Student: The target is a carboxymuconolactone decarboxylase family protein from Planctomycetota.

Target sequence: MDMKTENQVDLEQELPRVFELLHEVHEEIAKTGIDSRLCHMVMLRASQINGCAFCIAYHLKDARQEGESQEKLDLLSAWQHVDLFTEGEKAALEYTEALTRLDRTDEHSRIRGVLLMHFNAKEVAGLTSIIGMINIWNRLQISTY

Starting binder: MTEEERRRRLFRRGMEIAMEVFRELVEEVRASTDDPEEVERAVLSGKPFMRMHAYHYVGVRLAREQ

Structure prediction before any mutation:
């Protein structure tokens, strides 16, 4: 007998109100006005770092549907070493990595300073929030592995 | 059009897009395994993530379609 699903928990079925609220929170974060293509890159990069296979595949397809360059998506994990990303995109990607790995907390002030050269305070708050949110979604998805 | 009506229209559109991508990904899982329970797990675990994309679509569009 294949018991692959024996220990699975359907999180949304068990906690439907929690998932409703998470979706509503996500919509509110998205309404902060952060550029959609940048959000896709941020969510994809966090998903790569966390190893969320379904999330990675989904974000790749979603970004392609919105017209993002296949070359940029293919080289996203090497963003600091290629000349394909604007300085604002690089700042957002560095921030994404820092907030996802949480192993460079003494650099956060410097990274925010670079972000503020490219984004206003509301946009930085939105970026911070979307990074936190995708890390939640990644963990919820990975919990089923 | 009221803001509520616009949100509902955007949500329908966002769901259509999100479901198309989701269906393609599930078919890729189905093609990669002979285990129907693995396909079922992918569907159950992926639905909340798929729905999240529809809400994301709505939020982005409401911010820009003022």
């Amino acid at each position: 007998m294949d018991m692959k699903t024996e220990n699975q928990v359907d999180l949304e079925q068990e906690l439907p109100r929690v998932f409703e609220l998470l979706h509503e929170v996500h919509e509110e974060i998205a309404k902060t006005g952060i550029d959609s293509r940048l959000c896709h890159m941020v969510m994809l990069r966090a998903s790569q770092i966390n190893g969320c296979a379904f999330c990675i595949a989904y974000h790749l397809k979603d970004a392609r549907q919105e017209g993002e360059s296949q070359e940029k998506l293919d080289l996203l994990s090497a963003w600091q070493h290629v000349d394909l990303f604007t300085e604002g995109e690089k700042a957002a990607l560095e921030y994404t990595e820092a907030l996802t790995r949480l192993d460079r907390t003494d650099e956060h002030s410097r990274i925010r300073g670079v972000l503020l050269m490219h984004f206003n305070a509301k946009e930085v708050a939105g970026l911070t929030s979307i990074i936190g949110m995708i890390n939640i979604w990644n963990r919820l998805q990975i919990s089923t592995y | 059009m009221t803001e509520e009506e616009r949100r509902r229209r955007l949500f329908r559109r966002g769901m259509e897009i999100a479901m198309e991508v989701f269906r393609e990904l599930v078919e890729e899982v189905r093609a990669s395994t002979d285990d129907p329970e693995e396909v079922e797990r992918a569907v159950l675990s992926g639905k909340p993530f798929m729905r999240m994309h529809a809400y994301h679509y709505v939020g982005v569009r409401l911010a820009r379609e003022q």

Tutor: All structures and binding changes here are computed, not measured, and reflect how a structure prediction model rates each variant's interface.

Student: What happens with I17M and R51A in the binder?

Tutor: The modelled interface deteriorates sharply. On helix 1, M17 reaches target Y58, K61, D62 and Q65, where isoleucine only grazed Q65. On helix 2, however, A51 gives up a salt bridge to target E12 and most contact with H23. Binder L25 also loses packing, so the cause is unclear. The starting design remains the baseline.

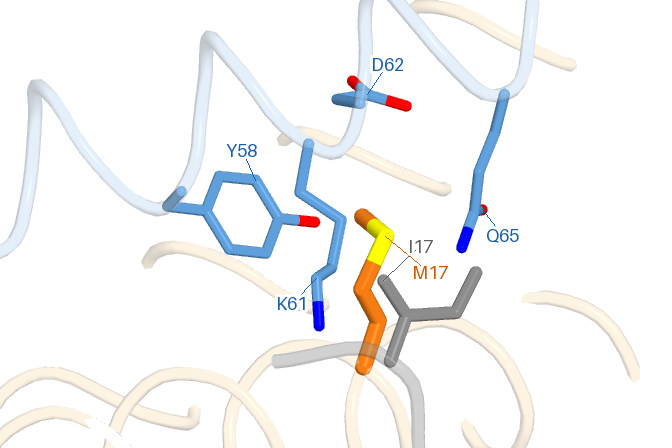
I17M beside target Y58, K61, D62 and Q65, with the old binder overlaid on the new pose, the old side chain gray, the new orange and target residues blue. In every panel, a dashed line is a polar contact in that particular model; a bond that most other predictions lack is treated as absent in the text.

Student: How about E37D with H53F?

Tutor: That variant is predicted to bind more weakly. On helix 2, D37 keeps contact with target T5 but sits near the like-charged D2. Phenylalanine cannot make H53's hydrogen bond to target D62, and binder F49 loses some packing. Either mutation could be responsible.

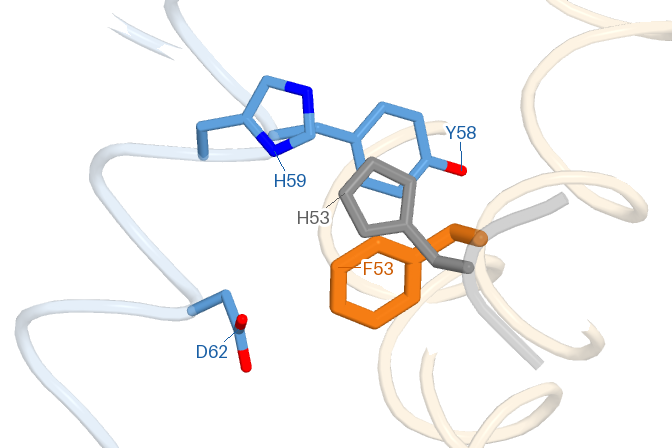
H53F with target Y58, H59 and D62.

Student: And R41E with R51L?

Tutor: They are predicted to destabilize the complex severely, leaving no reliable pose. One reverses a charge lying near target T5, Q8 and T144; the other removes the charge that paired with target E12.

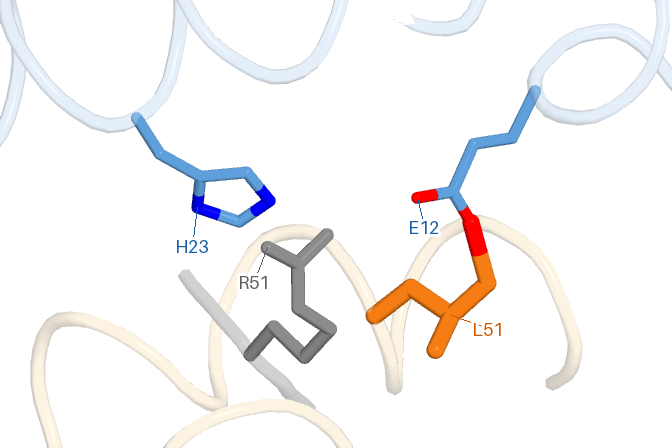
R51L with target E12 and H23.

Student: What do A18V, Y55L and A63L do?

Tutor: They are predicted to be strongly deleterious, and the binder's placement becomes uncertain. In the baseline, A18's backbone hydrogen-bonds to target Y58, Y55 rests against target H23 and E27, and A63 meets target K31. Crowding or the missing aromatic ring might matter.

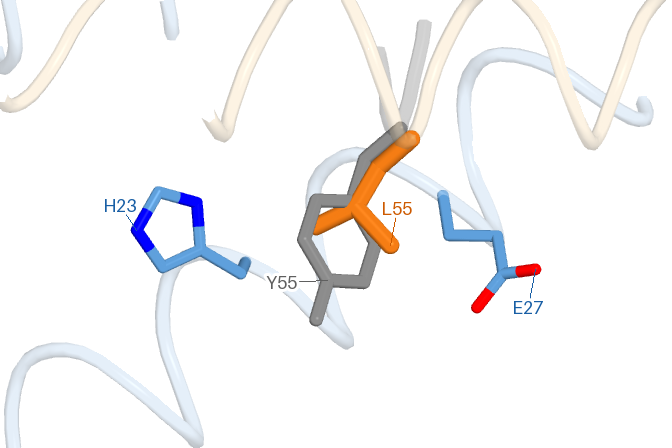
Y55L with target H23 and E27.

Student: What about A18I with M52T?

Tutor: Predicted binding is far weaker, again without a dependable pose. Threonine may be too short to replace methionine against target H26 and W137. Both variants with a branched residue at binder position 18 fare badly, though neither isolates it.

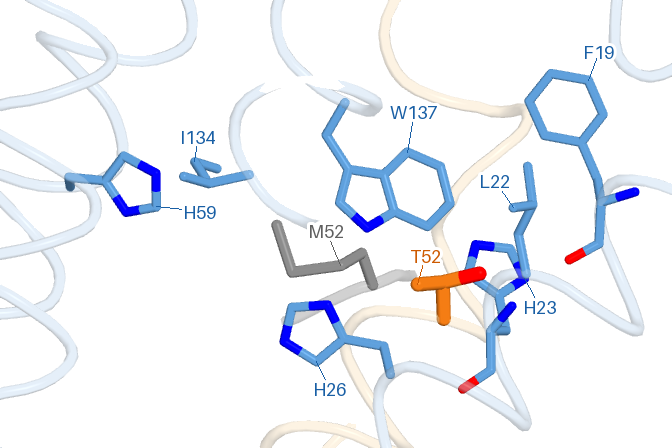
M52T overlaid on the baseline pose, among target residues including H26 and W137.

Student: Suppose we combine R51T, H53Y and Y55N.

Tutor: The modelled interface deteriorates drastically, and no clear arrangement emerges. These mutations alter neighboring contacts on helix 2 all at once: R51's with target E12, H53's with D62, and Y55's with H23 and E27.

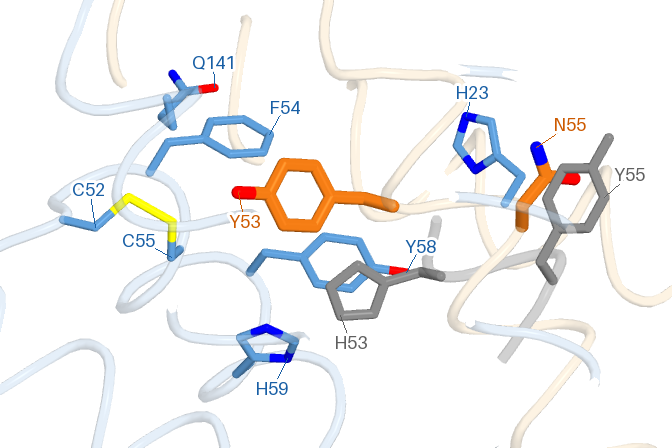
H53Y and Y55N amid target residues including H23, Y58 and H59.

Student: How does F22Y with Y55D fare?

Tutor: It is predicted to bind much more weakly, with no trustworthy pose. Y22 adds a hydroxyl where phenylalanine met target F54, while D55 puts a negative charge where tyrosine lay against target E27. Either could be unfavorable.

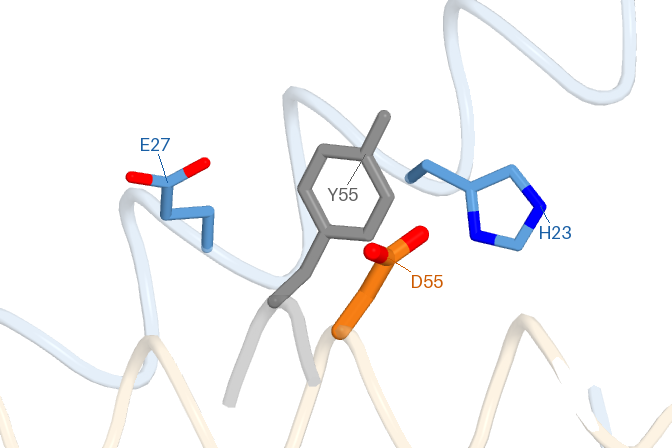
Y55D with target H23 and E27.

Student: What of L44A and M50S?

Tutor: The pair is predicted to be highly deleterious, with the docking unresolved. L44 only brushed target D10, and M50 target Y58, so those contacts explain little. Perhaps the larger side chains support the binder's own fold.

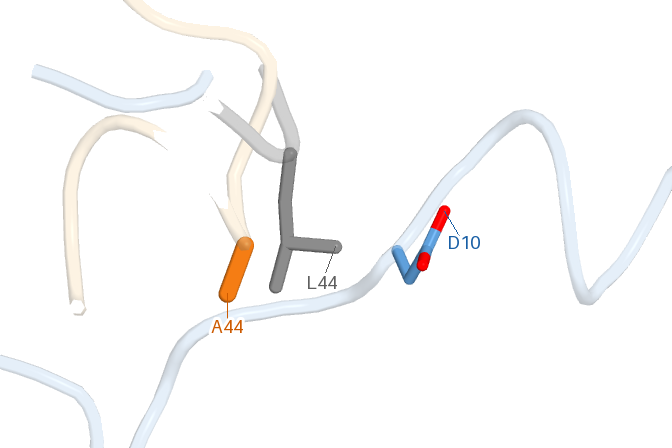
L44A overlaid on the baseline pose, near target D10.

Student: And I17N, V21S and V58H?

Tutor: They are predicted to destabilize the complex greatly, and the model cannot settle on a pose. Each makes a hydrophobic site polar. V21 lay against target Y58 and K61, V58 touched target E27, and I17 was marginal, so lost nonpolar packing is plausible.

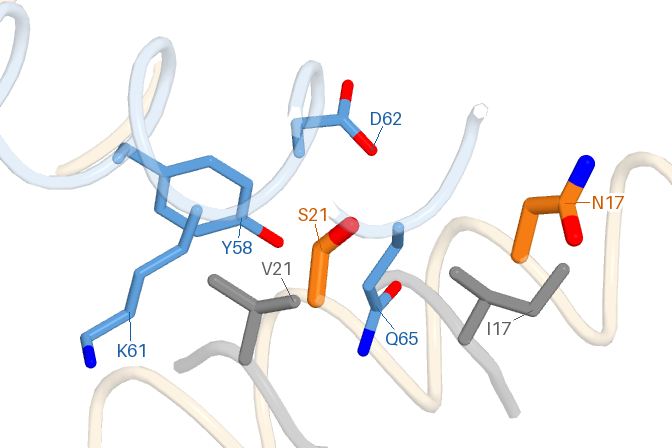
V21S and I17N overlaid on the baseline pose, with target Y58, K61, D62 and Q65.

Student: What comes of E37V, E38L and S45E?

Tutor: The modelled interface deteriorates. V37 still meets target T5, and L38 gains only a glancing contact with target K4. Position 45 shifts from target T144 to Q141, possibly because glutamate is too long for serine's spot.

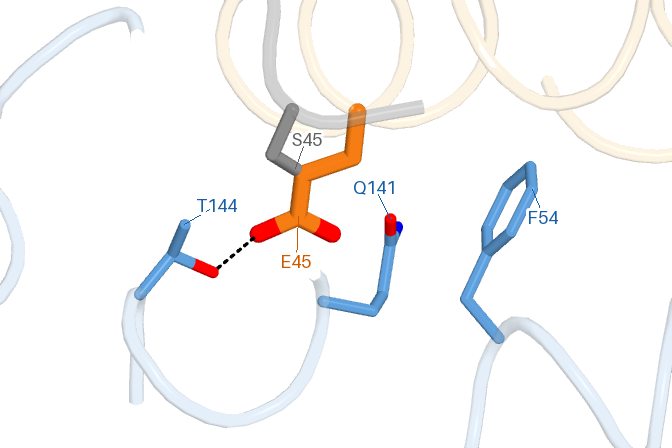
S45E with target F54, Q141 and T144.

Student: How about R41Y with F49K?

Tutor: Expected binding is much weaker, and no convincing pose remains. R41 had only faint contacts, but F49 nestled among target F54, C55, Y58, H59, I134 and W137. A charged lysine probably suits that largely hydrophobic pocket poorly, although R41Y may contribute.

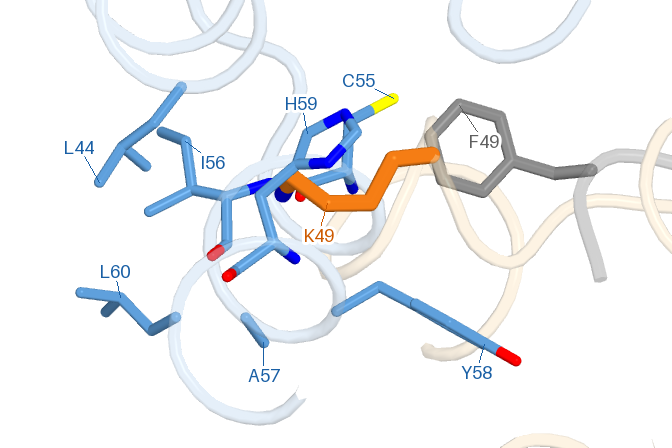
F49K overlaid on the baseline pose, near target residues including C55, Y58 and H59.

Student: What do L44R and S45A do?

Tutor: They are predicted to stabilize the complex. R44 packs against target D10, which leucine hardly reached, and their opposite charges may help. A45 retains serine's contact with target T144, and alanine generally favors a helix. Together they become the new baseline.

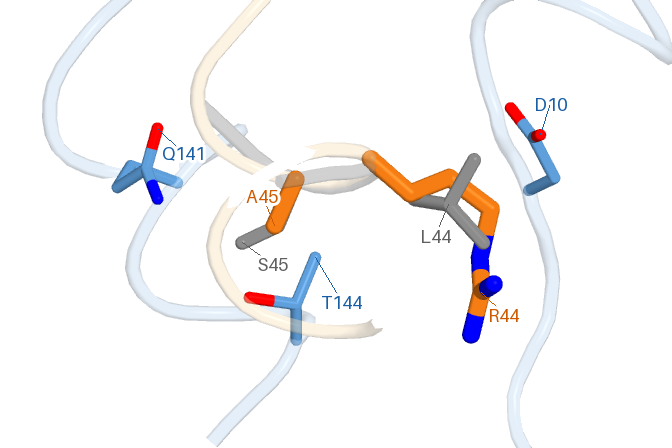
S45A and L44R with target D10, Q141 and T144.

Student: From there, what about R51V and V60T?

Tutor: The pair is predicted to be neutral, so the baseline stays. V51 loses the salt bridge to target E12 but keeps contact with H23, and T60 meets target S36 as valine did. That bridge seems dispensable here, so its loss alone may not explain the earlier setbacks involving position 51.

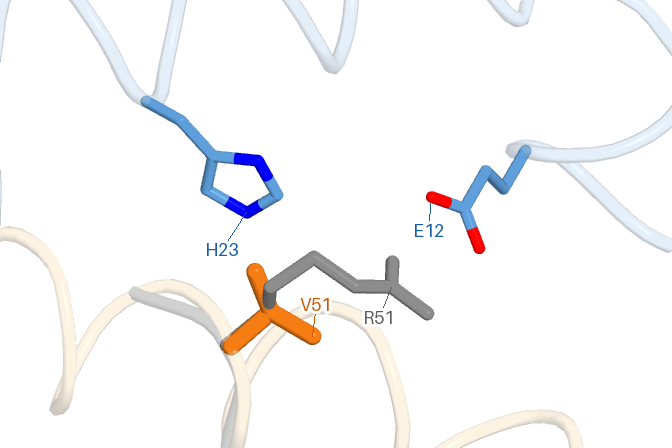
R51V with target E12 and H23.

Student: And R41Y with M50L?

Tutor: That is predicted to be strongly deleterious. Arginine rested on target Q8; tyrosine also reaches K4 and T5, and hydrogen-bonds to Q8 and T144's backbone. Yet binder positions 22, 25 and 50 all lose contact with target Y58, which may outweigh those gains.

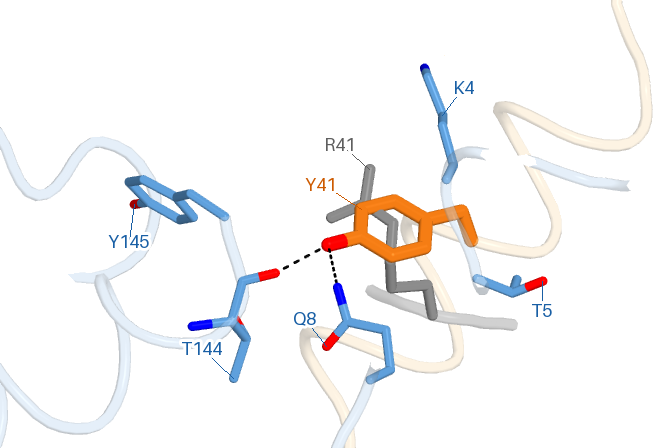
R41Y with target K4, T5, Q8, T144 and Y145.

Student: What happens with H56F and V60A?

Tutor: The modelled interface is about unchanged, and the baseline stands. F56 gives up histidine's hydrogen bond to target H26 and contact with M43, keeps A30 and C39, and gains S36 and I130. A60 withdraws from target S36 and just skims A30. New packing may offset the losses.

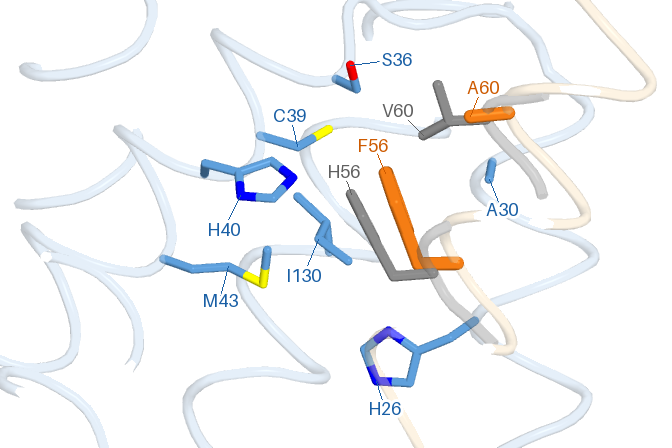
H56F and V60A among target residues including H26, A30, S36, C39 and I130.

Student: How do L25I and A42V fare?

Tutor: The variant is predicted to bind more tightly and becomes the baseline. I25 keeps leucine's partners, target F54, A57, Y58 and K61. V42 reaches target F54, whereas alanine had no consistent contact, and binder R41 gains a hydrogen bond to target T144. Fuller burial of F54 may help, though neither mutation is isolated.

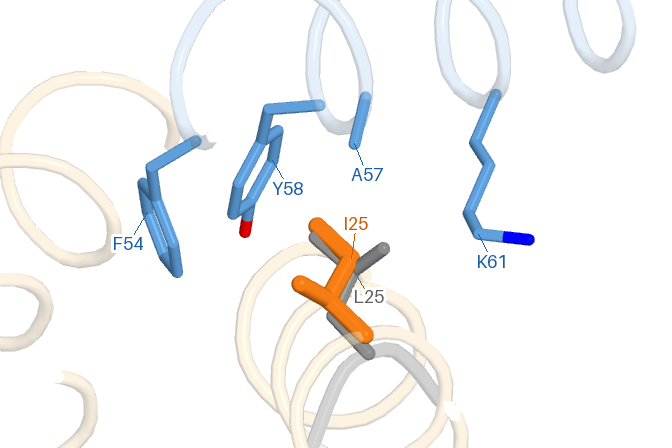
L25I with target F54, A57, Y58 and K61.

Student: What about V21I, V60A and A63H?

Tutor: The modelled interface improves, and all are kept. I21 extends valine's packing on target Y58 and K61 to D62 and Q65. H63 retains contact with target K31, hydrogen-bonds to its backbone and reaches G33. A60 again trades target S36 for a light touch on A30, so the other mutations seem likelier contributors.

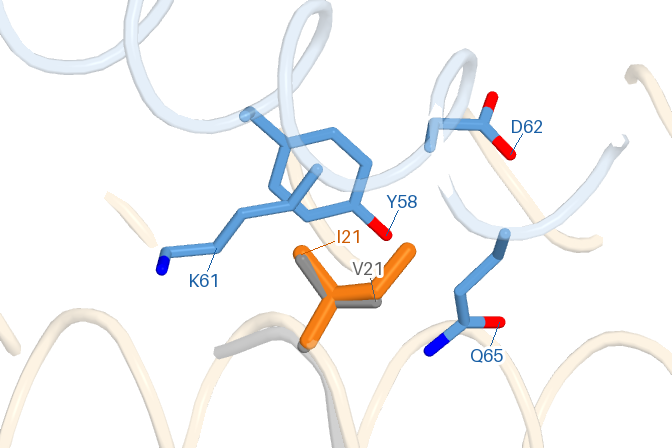
V21I with target Y58, K61, D62 and Q65.

Student: Which design is best overall?

Tutor: That one, carrying V21I, L25I, A42V, L44R, S45A, V60A and A63H. It is predicted to bind far more tightly than the start, with a confidently modelled interface.

Final binder: MTEEERRRRLFRRGMEIAMEIFREIVEEVRASTDDPEEVERVVRAGKPFMRMHAYHYVGARLHREQ

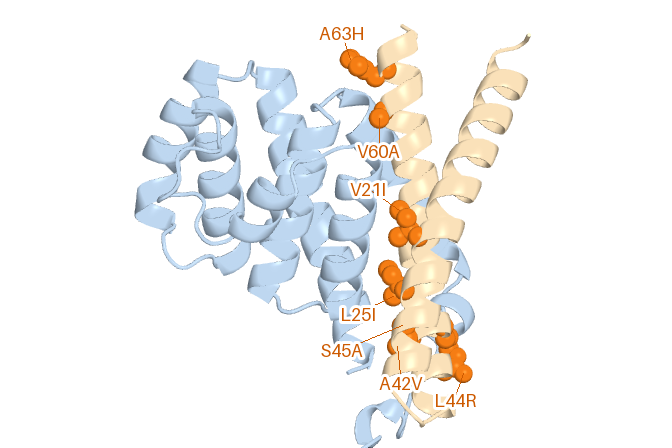
The final complex, with the target pale blue, the binder pale orange and side chains that differ from the start as orange spheres.

Student: So what does this target want from a binder?

Tutor: The predictions favor hydrophobic coverage of target F54, Y58 and W137, supplied by the binder's aromatic F22 and F49, branched I21, I25 and V42, and flexible M50 and M52. Polar contacts surround that core: binder E24 and E28 pair with target K61, H53 hydrogen-bonds to Y58 and D62, R44 lies against D10, and H63 bonds to K31's backbone.

They also favor keeping binder positions 18 and 45 small, arginine at 41 and tyrosine at 55. Positions 51, 56 and 60 tolerate some substitutions. The predictions argue against a charge at 49, small polar residues at 21, 50 or 52, and new peripheral contacts that cost packing on target Y58. Because every variant combines mutations, each preference remains an inference.